# Fitting an antibody Fv to the RRM domain of a rice zinc finger protein

An exposed β-sheet poses a mixed chemical problem. Its aromatic and aliphatic side chains offer surfaces to cover, but the charges and backbone groups among them need new partners when water is displaced. Such a sheet, with a neighbouring helix and loops, formed the site on the RRM domain of zinc finger CCCH domain-containing protein 27 from Oryza sativa subsp. japonica. All structures and binding effects described here were computed, and none is an experimental measurement.

Target sequence: RTLYVNGIPLESNRWEALLSHFQKFGQVIDIYIPSNSEKAFVQFSKREEAEAALKAPDAVMGNRFIKLWWANR

Starting Fv: VH: EVQLVQSGAEVKKPGESLKISCKGSGYYSALSKVGWVRQMPGKGLEWMGIIYLNVLETRYSPSFQGQVTISADKSITTAYLQWSSLKASDTAMYYCARSSSEPEDDYWGQGTLVTVSS VL: DIVMTQTPLSSPVTLGQPASISCRSSQSPDEFTWITGPSWLQQRPGQPPRLLIYDASNRLSGVPDRFSGSGAGTDFTLKISRVEAEDVGVYYCMQFDEDTPTFGGGTKVEIK

A model of the two together, with the target as the first chain:
Amino acid sequence: RTLYVNGIPLESNRWEALLSHFQKFGQVIDIYIPSNSEKAFVQFSKREEAEAALKAPDAVMGNRFIKLWWANR
Amino acid sequence: EVQLVQSGAEVKKPGESLKISCKGSGYYSALSKVGWVRQMPGKGLEWMGIIYLNVLETRYSPSFQGQVTISADKSITTAYLQWSSLKASDTAMYYCARSSSEPEDDYWGQGTLVTVSS
Amino acid sequence: DIVMTQTPLSSPVTLGQPASISCRSSQSPDEFTWITGPSWLQQRPGQPPRLLIYDASNRLSGVPDRFSGSGAGTDFTLKISRVEAEDVGVYYCMQFDEDTPTFGGGTKVEIK
């Protein structure tokens, strides 16, 4: 139920922006942005919500270079 | 400006119930979480569990699953830790800690001393 | 589960001298693994823990610059460049496996 997001420009890598994009797919319960990185982790309440976000054709935050994967457990 | 204020010290007997509280003041972010941490006398920190305030979902450490109940009342920004039947081994300091996506907003409560003795 | 191993157990330090505390994590995460931290907590005598440093090296506002954190992978260090009387207490490292924290055993810093 956790997605890995990569390729986020540093100035755009903010938890508010990530929440704004991802909350339309379901209930976001946590976001982690490692310091000084172009990556983030977005955790949903349910796996199907995370899957919907992963499969959506929409560019993440309007940027086609940002990529999504399943996070490892 | 943001504070976590815990309920006062408790002296209880084995078998009694107890519910202690952790009230937040100031702004909470949409992603705030409240964790509970036990510190037995002279010992280190032990994670007990966490509640996600946005969905009121809880997760427990395996050591504490079934031993305590974590809950919250979002309308008054208060989290709770509850025992149905206290044991002498529950004597400890209990801290709540808020964490969020902004580490500058992470705070610990002042602690609640729970003493369980016959 | 992460295991955080902290050394030394006790660090008696002459006032004004440096102190160094080590923390080793049992896990070295890859790019896709969510591990948060390490963070360093200070617990002064009779007080709750407070966060000093997050993500290995970032000091919170109001934390004196004599505190510094470093390290990557599995090996992390907290340094106090010149120990002051107010620095007495127990220091804990911590990491999160997503939302599950694991604490080091603590290091007591005291003035000798």
């Amino acid at each position: 139920r956790t997605l890995y997001v990569n390729g986020i420009p540093l100035e755009s890598n903010r938890w508010e922006a990530l929440l704004s994009h991802f909350q339309k797919f379901g209930q976001v319960i946590d976001i982690y942005i490692p310091s000084n990185s172009e990556k983030a982790f977005v955790q949903f309440s349910k796996r199907e919500e995370a899957e919907a976000a992963l499969k959506a054709p929409d560019a993440v935050m309007g940027n086609r270079f940002i990529k999504l994967w399943w996070a490892n457990r | 400006e943001v504070q976590l204020v815990q309920s006062g010290a408790e002296v209880k007997k084995p078998g009694e119930s107890l519910k202690i509280s952790c009230k937040g003041s100031g702004y909470y972010s949409a992603l705030s979480k409240v964790g509970w941490v036990r510190q037995m006398p002279g010992k280190g920190l032990e994670w007990m569990g966490i509640i996600y305030l946005n969905v009121l979902e809880t997760r427990y450490s395996p050591s504490f699953q079934g031993q305590v109940t974590i809950s919250a009342d979002k309308s008054i920004t208060t989290a709770y830790l509850q025992w149905s039947s206290l044991k002498a081994s529950d004597t400890a300091m209990y801290y709540c800690a808020r964490s969020s996506s902004e580490p500058e907003d992470d705070y610990w409560g002042q602690g609640t001393l729970v003493t369980v003795s016959s | 589960d992460i295991v955080m191993t902290q050394t030394p157990l006790s660090s008696p330090v002459t006032l004004g001298q440096p102190a160094s505390i080590s923390c080793r994590s049992s896990q070295s995460p890859d790019e896709f693994t969510w591990i948060t931290g390490p963070s360093w907590l200070q617990q002064r005598p009779g007080q709750p823990p407070r966060l000093l440093i997050y993500d290995a090296s970032n000091r919170l506002s109001g934390v004196p610059d004599r505190f510094s954190g470093s390290g990557a992978g599995t090996d992390f260090t907290l340094k106090i460049s010149r120990v002051e009387a107010e620095d007495v207490g127990v220091y804990y490292c911590m990491q999160f496996d997503e939302d599950t924290p694991t604490f080091g055993g603590g290091t007591k810093v005291e003035i000798k």

Numbering runs sequentially along each chain. Antibody residues carry the prefix VH or VL, and residues without one belong to the target. Each variant was built on the current lead, initially the starting Fv, and compared with it.

## 1. VH A30P and VL I35V

Computed binding went up with VH A30P and VL I35V. In CDR-H1, alanine had only grazed L19, whereas proline rested against both W15 and L19 on the target's helix, although VH L31 lost its contact with D30. Valine in CDR-L1 skimmed Y32 as isoleucine had. The proline ring's fit was the likelier benefit, but the pairing left that unproven. Both substitutions were carried forward.

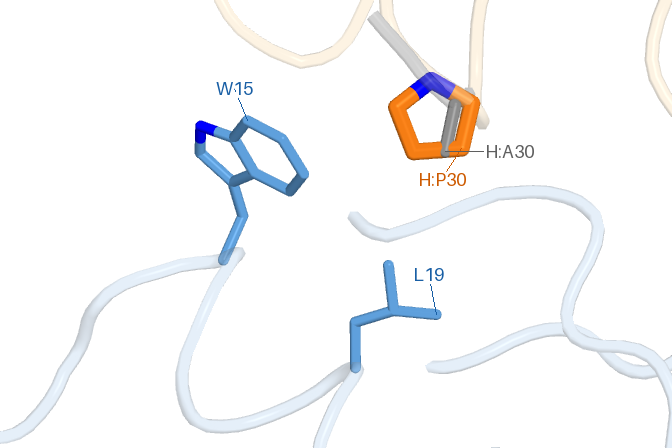
VH A30P beside target W15 and L19, with the old side chain in gray, the new one in orange and target residues in blue. Each close-up shows one of several predicted models, with close polar atoms joined by dashes; the text follows the consensus of the predictions, so the two can differ.

## 2. VH E102N and VL F32G

Together, VH E102N and VL F32G left computed binding about level. The CDR-H3 glutamate had touched and hydrogen-bonded to W15 while lying near the negative E16; asparagine made no lasting contact. In CDR-L1, glycine gave up phenylalanine's packing against Y4, W69 and N72 but preserved the backbone hydrogen bond with N72. Relief of charge repulsion may have offset the losses. Neither substitution was kept.

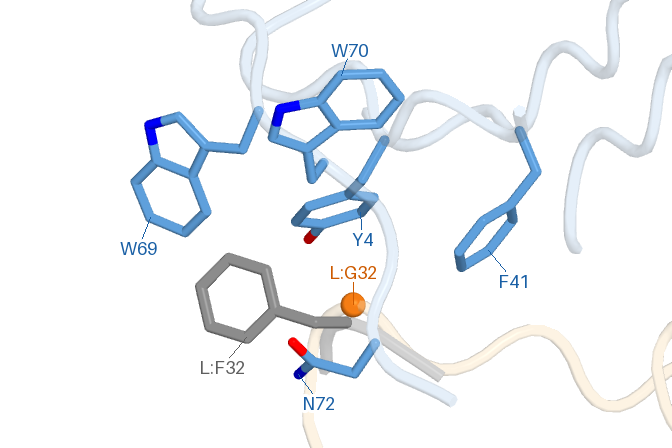
VL F32G with target Y4, F41, W69, W70 and N72.

## 3. VH P30I and VL D55H

With VH P30I and VL D55H, computed binding went down. The CDR-L2 aspartate had hydrogen-bonded to Y32 and to the side chain and backbone of S35, but histidine merely brushed these residues. Isoleucine lost proline's seat on W15 and scarcely reached L19. A compact carboxylate suits hydroxyl and backbone donors, though either substitution could have caused the decline. The current lead stood.

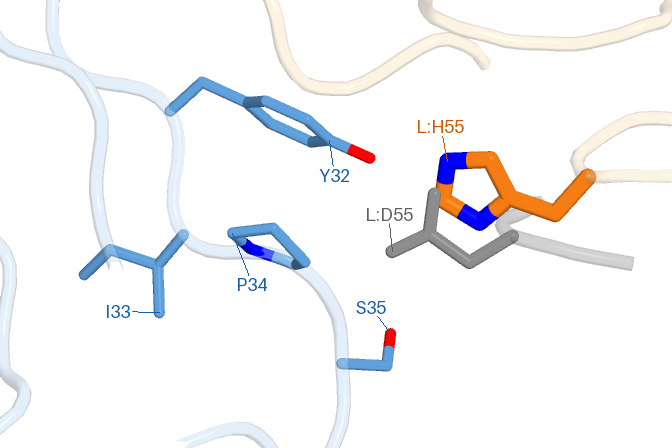
VL D55H near target Y32, I33, P34 and S35.

## 4. VH S101T and VL D30Y

The variant carrying VH S101T and VL D30Y went down in computed binding and was dropped. The CDR-H3 serine had lain against W15 and hydrogen-bonded to the I31 backbone, while the CDR-L1 aspartate had bonded to N72. Larger side chains might have disturbed either spot, but the variant could not be placed reliably on the target, so its contacts remained unknown.

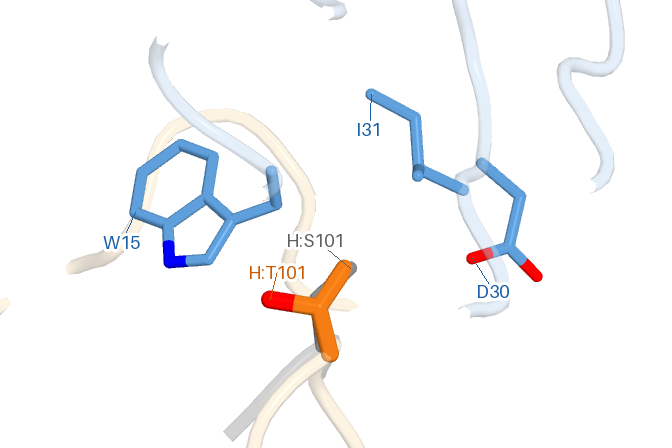
VH S101T with target W15, D30 and I31.

## 5. VL F96S

VL F96S sent computed binding up sharply. Neither phenylalanine nor serine at this CDR-L3 position made a persistent target contact. The gains appeared in CDR-H2: VH Y52 met D30, VH N54 hydrogen-bonded to the I29 backbone, and VH R59 bonded to Q43. Some packing against I29 and W15 was lost. Removing a bulky ring may have let the variable domains settle differently on the sheet. This variant became the current lead.

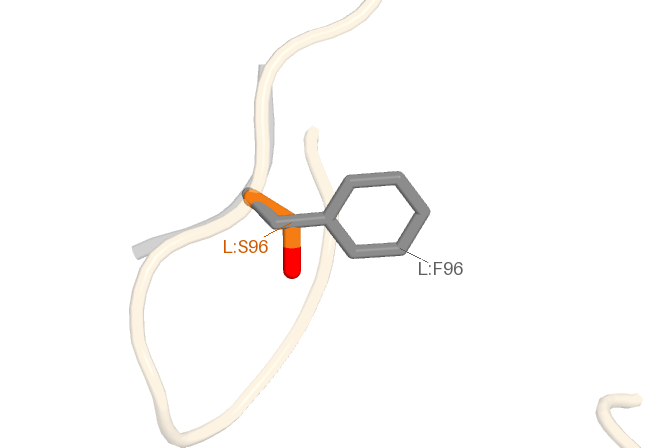
VL F96S, with no target residue close enough to be drawn.

## 6. VL E31Y and VL T36I

Computed binding went down steeply with VL E31Y and VL T36I, both in CDR-L1. Glutamate had hydrogen-bonded to Y4 and, through its backbone, to K39; tyrosine instead leaned on R73. Isoleucine kept threonine's contact with Y32 and added F41, but the CDR-H2 contacts gained in variant 5 disappeared. The extra nonpolar surface apparently could not compensate, and both substitutions were discarded.

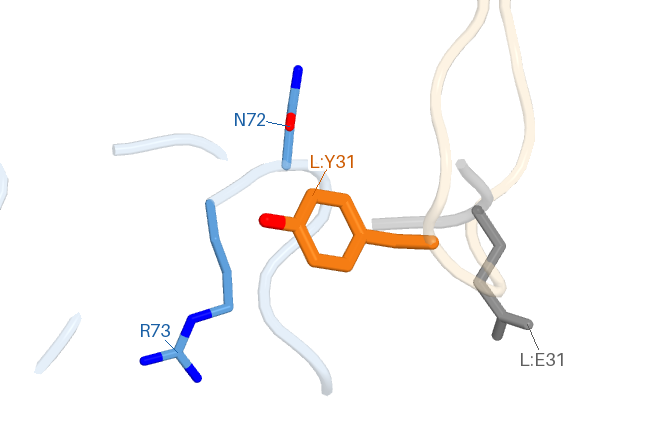
VL E31Y near target N72 and R73, with the old binder laid onto the new pose.

## 7. VH N54R

VH N54R made little difference to computed binding. Asparagine had hydrogen-bonded to the backbone of V28 and I29, and arginine retained the V28 bond. Elsewhere, VH L31 regained I29 while VL E98 stopped packing against R73. The I29 bond therefore seemed dispensable, at least while a donor still reached V28. The current lead kept its asparagine.

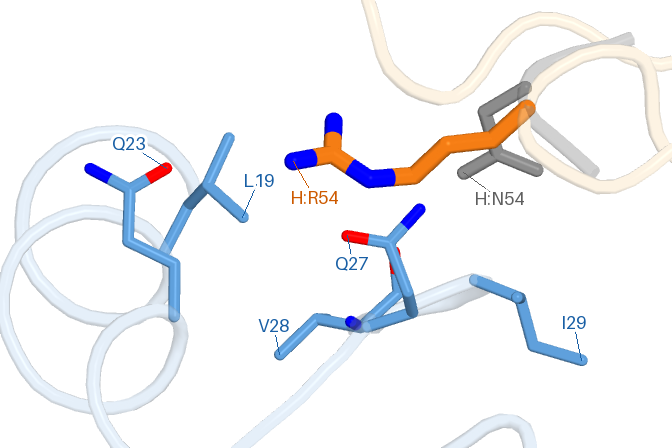
VH N54R among target L19, Q23, Q27, V28 and I29.

## 8. VH E102T and VL N58S

Combining VH E102T with VL N58S brought computed binding down. Threonine preserved the hydrogen bond to W15 and removed the like charge near E16, while serine in CDR-L2 bonded to S35 just as asparagine had. The only visible loss was the packing of VH S101 against I31, so the contacts explained this result poorly. Neither substitution was adopted.

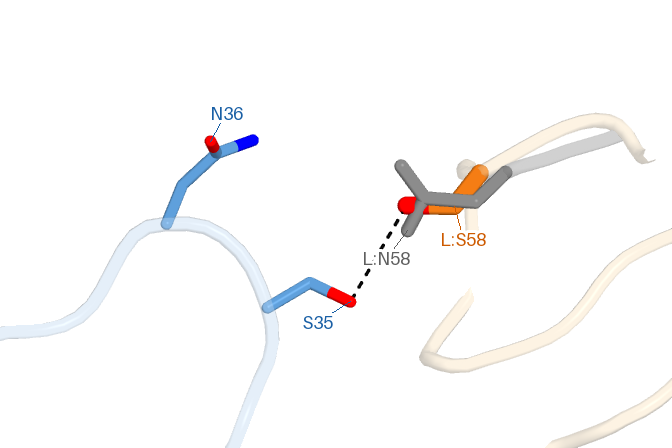
VL N58S beside target S35 and N36.

## 9. VH P30Q and VL E98F

After VH P30Q and VL E98F, computed binding went far down. The CDR-L3 glutamate had hydrogen-bonded to T2 and Q43 and formed a salt bridge with R73. Phenylalanine, incapable of either interaction, simply lay against Q43, and the neighbouring VL D99 lost its own bridge to R73. Glutamine replaced proline's packing with glancing contacts at L19 and Q23. Both sites plausibly contributed, and the pair was set aside.

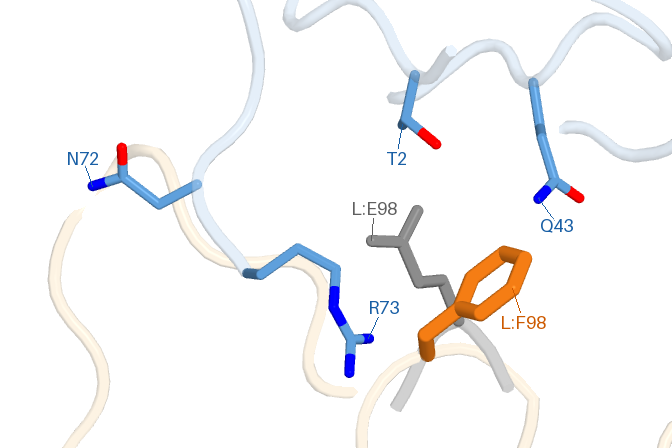
VL E98F with target T2, Q43, N72 and R73.

## 10. VL T36P

On its own, VL T36P drove computed binding down heavily and was not retained. Proline touched Y32 as threonine had, yet CDR-H2 lost the same contacts with D30, I29 and Q43 as in variant 6. Both replacements at this position removed a hydroxyl, and proline also restricts the backbone. Threonine may thus have supported a CDR-L1 shape that positioned the whole Fv.

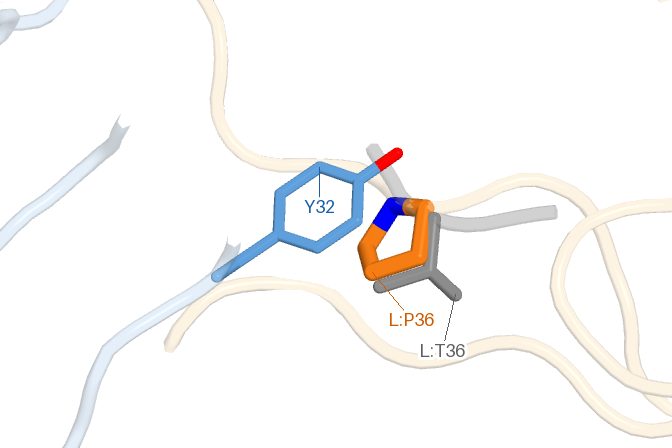
VL T36P next to target Y32.

## 11. VH L31V and VL Y54I

Computed binding went down markedly with VH L31V and VL Y54I. The CDR-H1 leucine had reached W15, V28 and I31; the shorter valine met L19, I29 and D30 instead, and VH P30 came off L19. At the VL framework position, both tyrosine and isoleucine only skirted S35. A poorer fit between helix and strand was one possible cause, and lost framework support another. The current lead was unchanged.

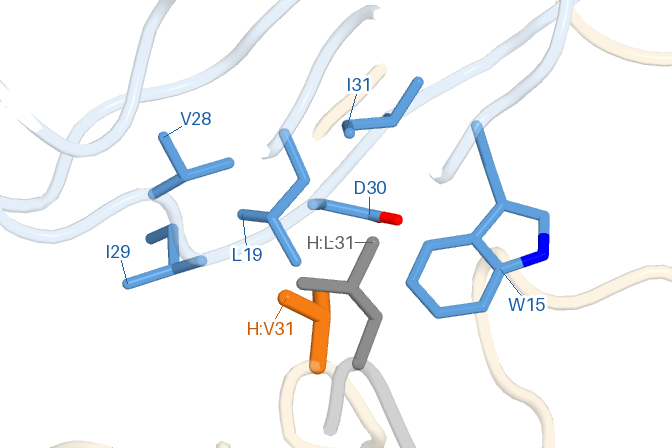
VH L31V among target W15, L19, V28, I29, D30 and I31.

## 12. VH E102L

VH E102L took computed binding down. Leucine lay against W15 without glutamate's hydrogen bond, and the adjacent VH S101 lost its bond to the I31 backbone. Removing the charge near E16 was evidently not enough to help. Since variant 2 had tolerated losing the W15 bond, disturbance of the neighbouring serine, also seen in variant 8, seemed the better explanation. Glutamate stayed.

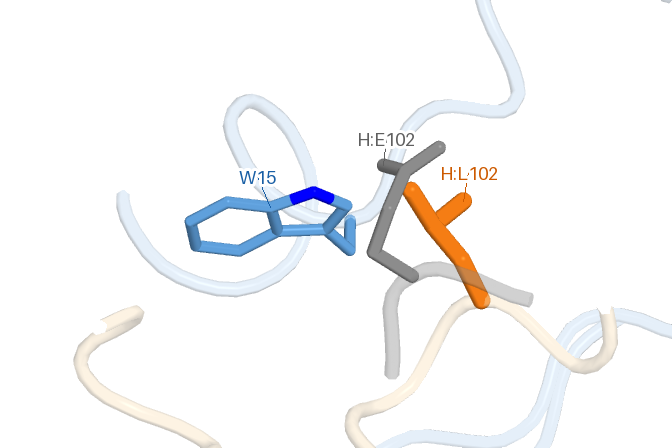
VH E102L beside target W15.

## 13. VL N58H

With VL N58H, computed binding held roughly steady. Asparagine's hydrogen bond to S35 gave way to a faint contact from histidine. An exposed hydrogen bond often contributes little because water can replace it, and S35 still had VL D55 as a partner, which may explain the tolerance. The substitution was not carried forward.

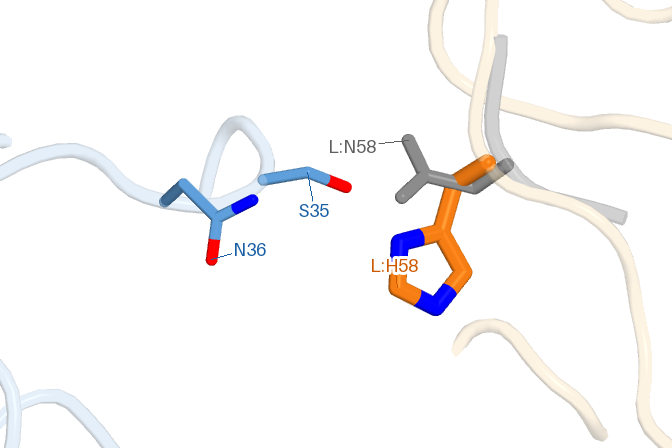
VL N58H near target S35 and N36.

## 14. VL V35G

Computed binding went a long way down with VL V35G. Both residues hardly reached Y32, so direct contact did not account for the drop. Farther away, VH N54 lost its hydrogen bond to I29 and VH R59 its bond to Q43. A branched side chain may have braced CDR-L1 beside VL W34, which covered much of the sheet, whereas glycine would loosen the loop. Valine remained.

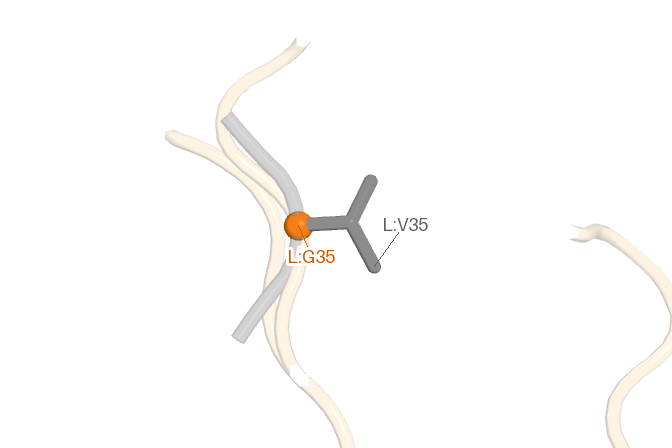
VL V35G, with no target residue near enough to appear.

## 15. VL Y54H and VL E98W

Pairing VL Y54H with VL E98W moved computed binding down. Histidine, like tyrosine, stayed at the fringe of S35. Tryptophan hydrogen-bonded to D30 and Q43 but lacked glutamate's links to T2 and R73, and CDR-H2 lost contacts with I29 and Q43. As in variant 9, an aromatic ring appeared a poor replacement for the carboxylate, though neither variant isolated that exchange. The current lead held.

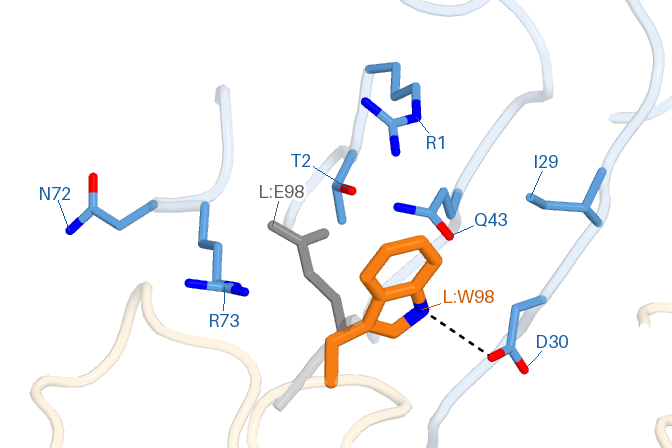
VL E98W with target R1, T2, I29, D30, Q43, N72 and R73.

## 16. VH P30M

When VH P30M was introduced, computed binding went down. Methionine only grazed L19 and lost proline's contact with W15, while packing of VH S101 on I31 and VL E98 on R73 also lapsed. Together with the isoleucine and glutamine variants, this suggested that proline's compact, rigid shape mattered more than hydrophobicity alone. Proline was retained.

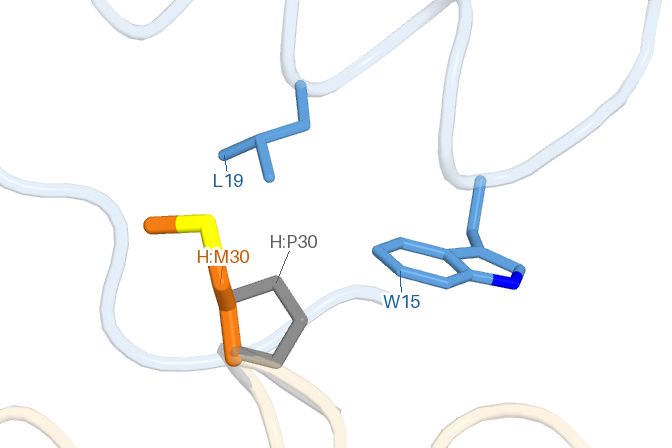
VH P30M beside target W15 and L19.

## 17. VH N54T and VL F32I

VH N54T and VL F32I pushed computed binding down sharply. Threonine lost asparagine's hydrogen bonds to the V28 and I29 backbone. Isoleucine preserved phenylalanine's contacts with Y4 and N72 but missed W69. Because variant 2 had tolerated removal of that ring, and variant 7 had kept the V28 bond, the lost backbone bonding was the stronger suspect, though untested alone. Neither substitution was kept.

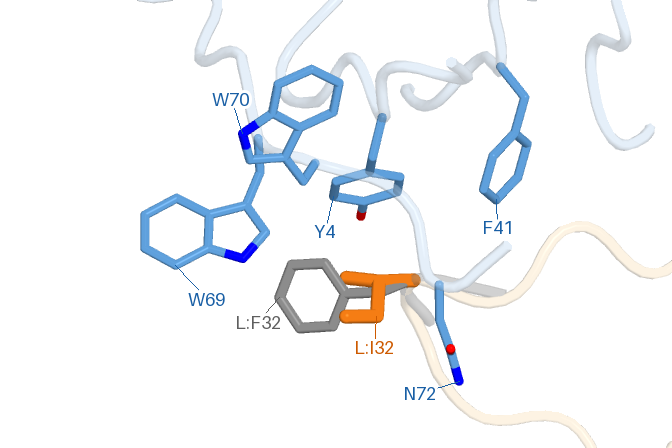
VL F32I with target Y4, F41, W69, W70 and N72.

## 18. VH R59Q and VL N58L

Computed binding went down with VH R59Q and VL N58L. Glutamine removed the CDR-H2 arginine's positive charge near R1 but also gave up its hydrogen bond to Q43, and VH N54 lost its bond to I29. Leucine could not bond to S35, a loss tolerated in variant 13. The arginine's contribution may therefore have outweighed its repulsion, although a cost from leucine could not be excluded. Both substitutions were dropped.

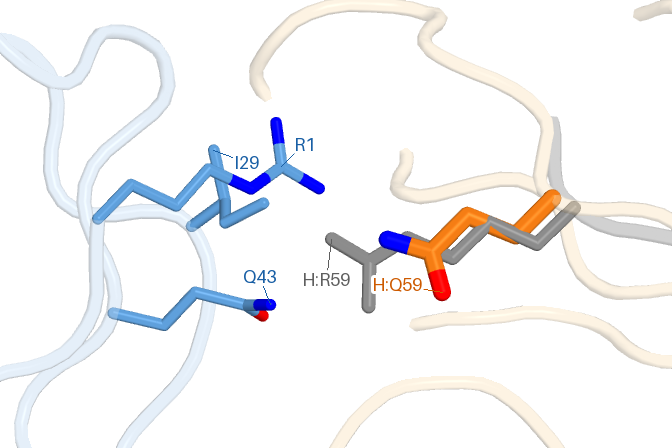
VH R59Q near target R1, I29 and Q43.

## The final design and what the target favored

The best design was variant 5, carrying VH A30P, VL I35V and VL F96S. Its computed binding was far above that of the starting Fv, and its interface was predicted with moderate confidence.

Final Fv: VH: EVQLVQSGAEVKKPGESLKISCKGSGYYSPLSKVGWVRQMPGKGLEWMGIIYLNVLETRYSPSFQGQVTISADKSITTAYLQWSSLKASDTAMYYCARSSSEPEDDYWGQGTLVTVSS VL: DIVMTQTPLSSPVTLGQPASISCRSSQSPDEFTWVTGPSWLQQRPGQPPRLLIYDASNRLSGVPDRFSGSGAGTDFTLKISRVEAEDVGVYYCMQSDEDTPTFGGGTKVEIK

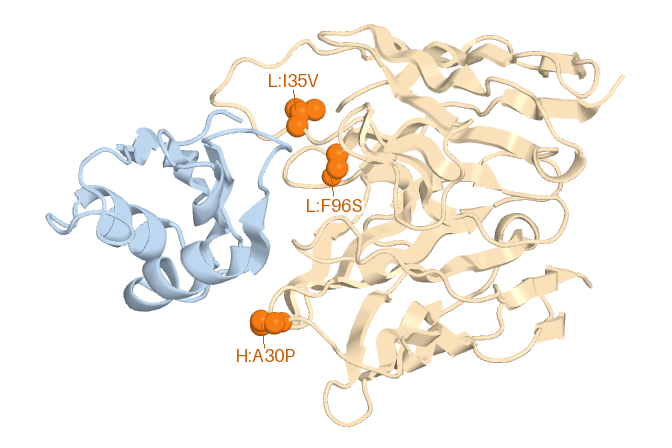
The whole final complex, with the target in pale blue, the binder in pale orange and side chains that differ from the start as orange spheres.

On the VH side, the predictions favored a compact proline at VH 30 against W15 and L19, with leucine's reach at VH 31. The nearby target backbone suited polar partners: a donor at VH 54 able to reach V28, and a small serine at VH 101 for I31. VH R59 bonded to Q43, while VH K33 and VH E57, neither of them varied, paired with the opposite charges of D30 and R1.

On the VL side, the broad ring of VL W34, also never varied, covered the sheet around Y32 and F41. The favored designs surrounded it with carboxylates: VL E31 for Y4, VL D55 for Y32 and S35, and VL E98 for T2, Q43 and R73, although each was tested only in paired substitutions. Positions with little direct contact mattered too, with a branched side chain preferred at VL 35, threonine at VL 36 and serine over phenylalanine at VL 96.

The predictions disfavored glycine at VL 35, proline at VL 36 and variants that exchanged those carboxylates for rings. They also gave no reward for removing the apparent charge conflicts at VH R59 and VH E102 when nearby contacts were lost along with them.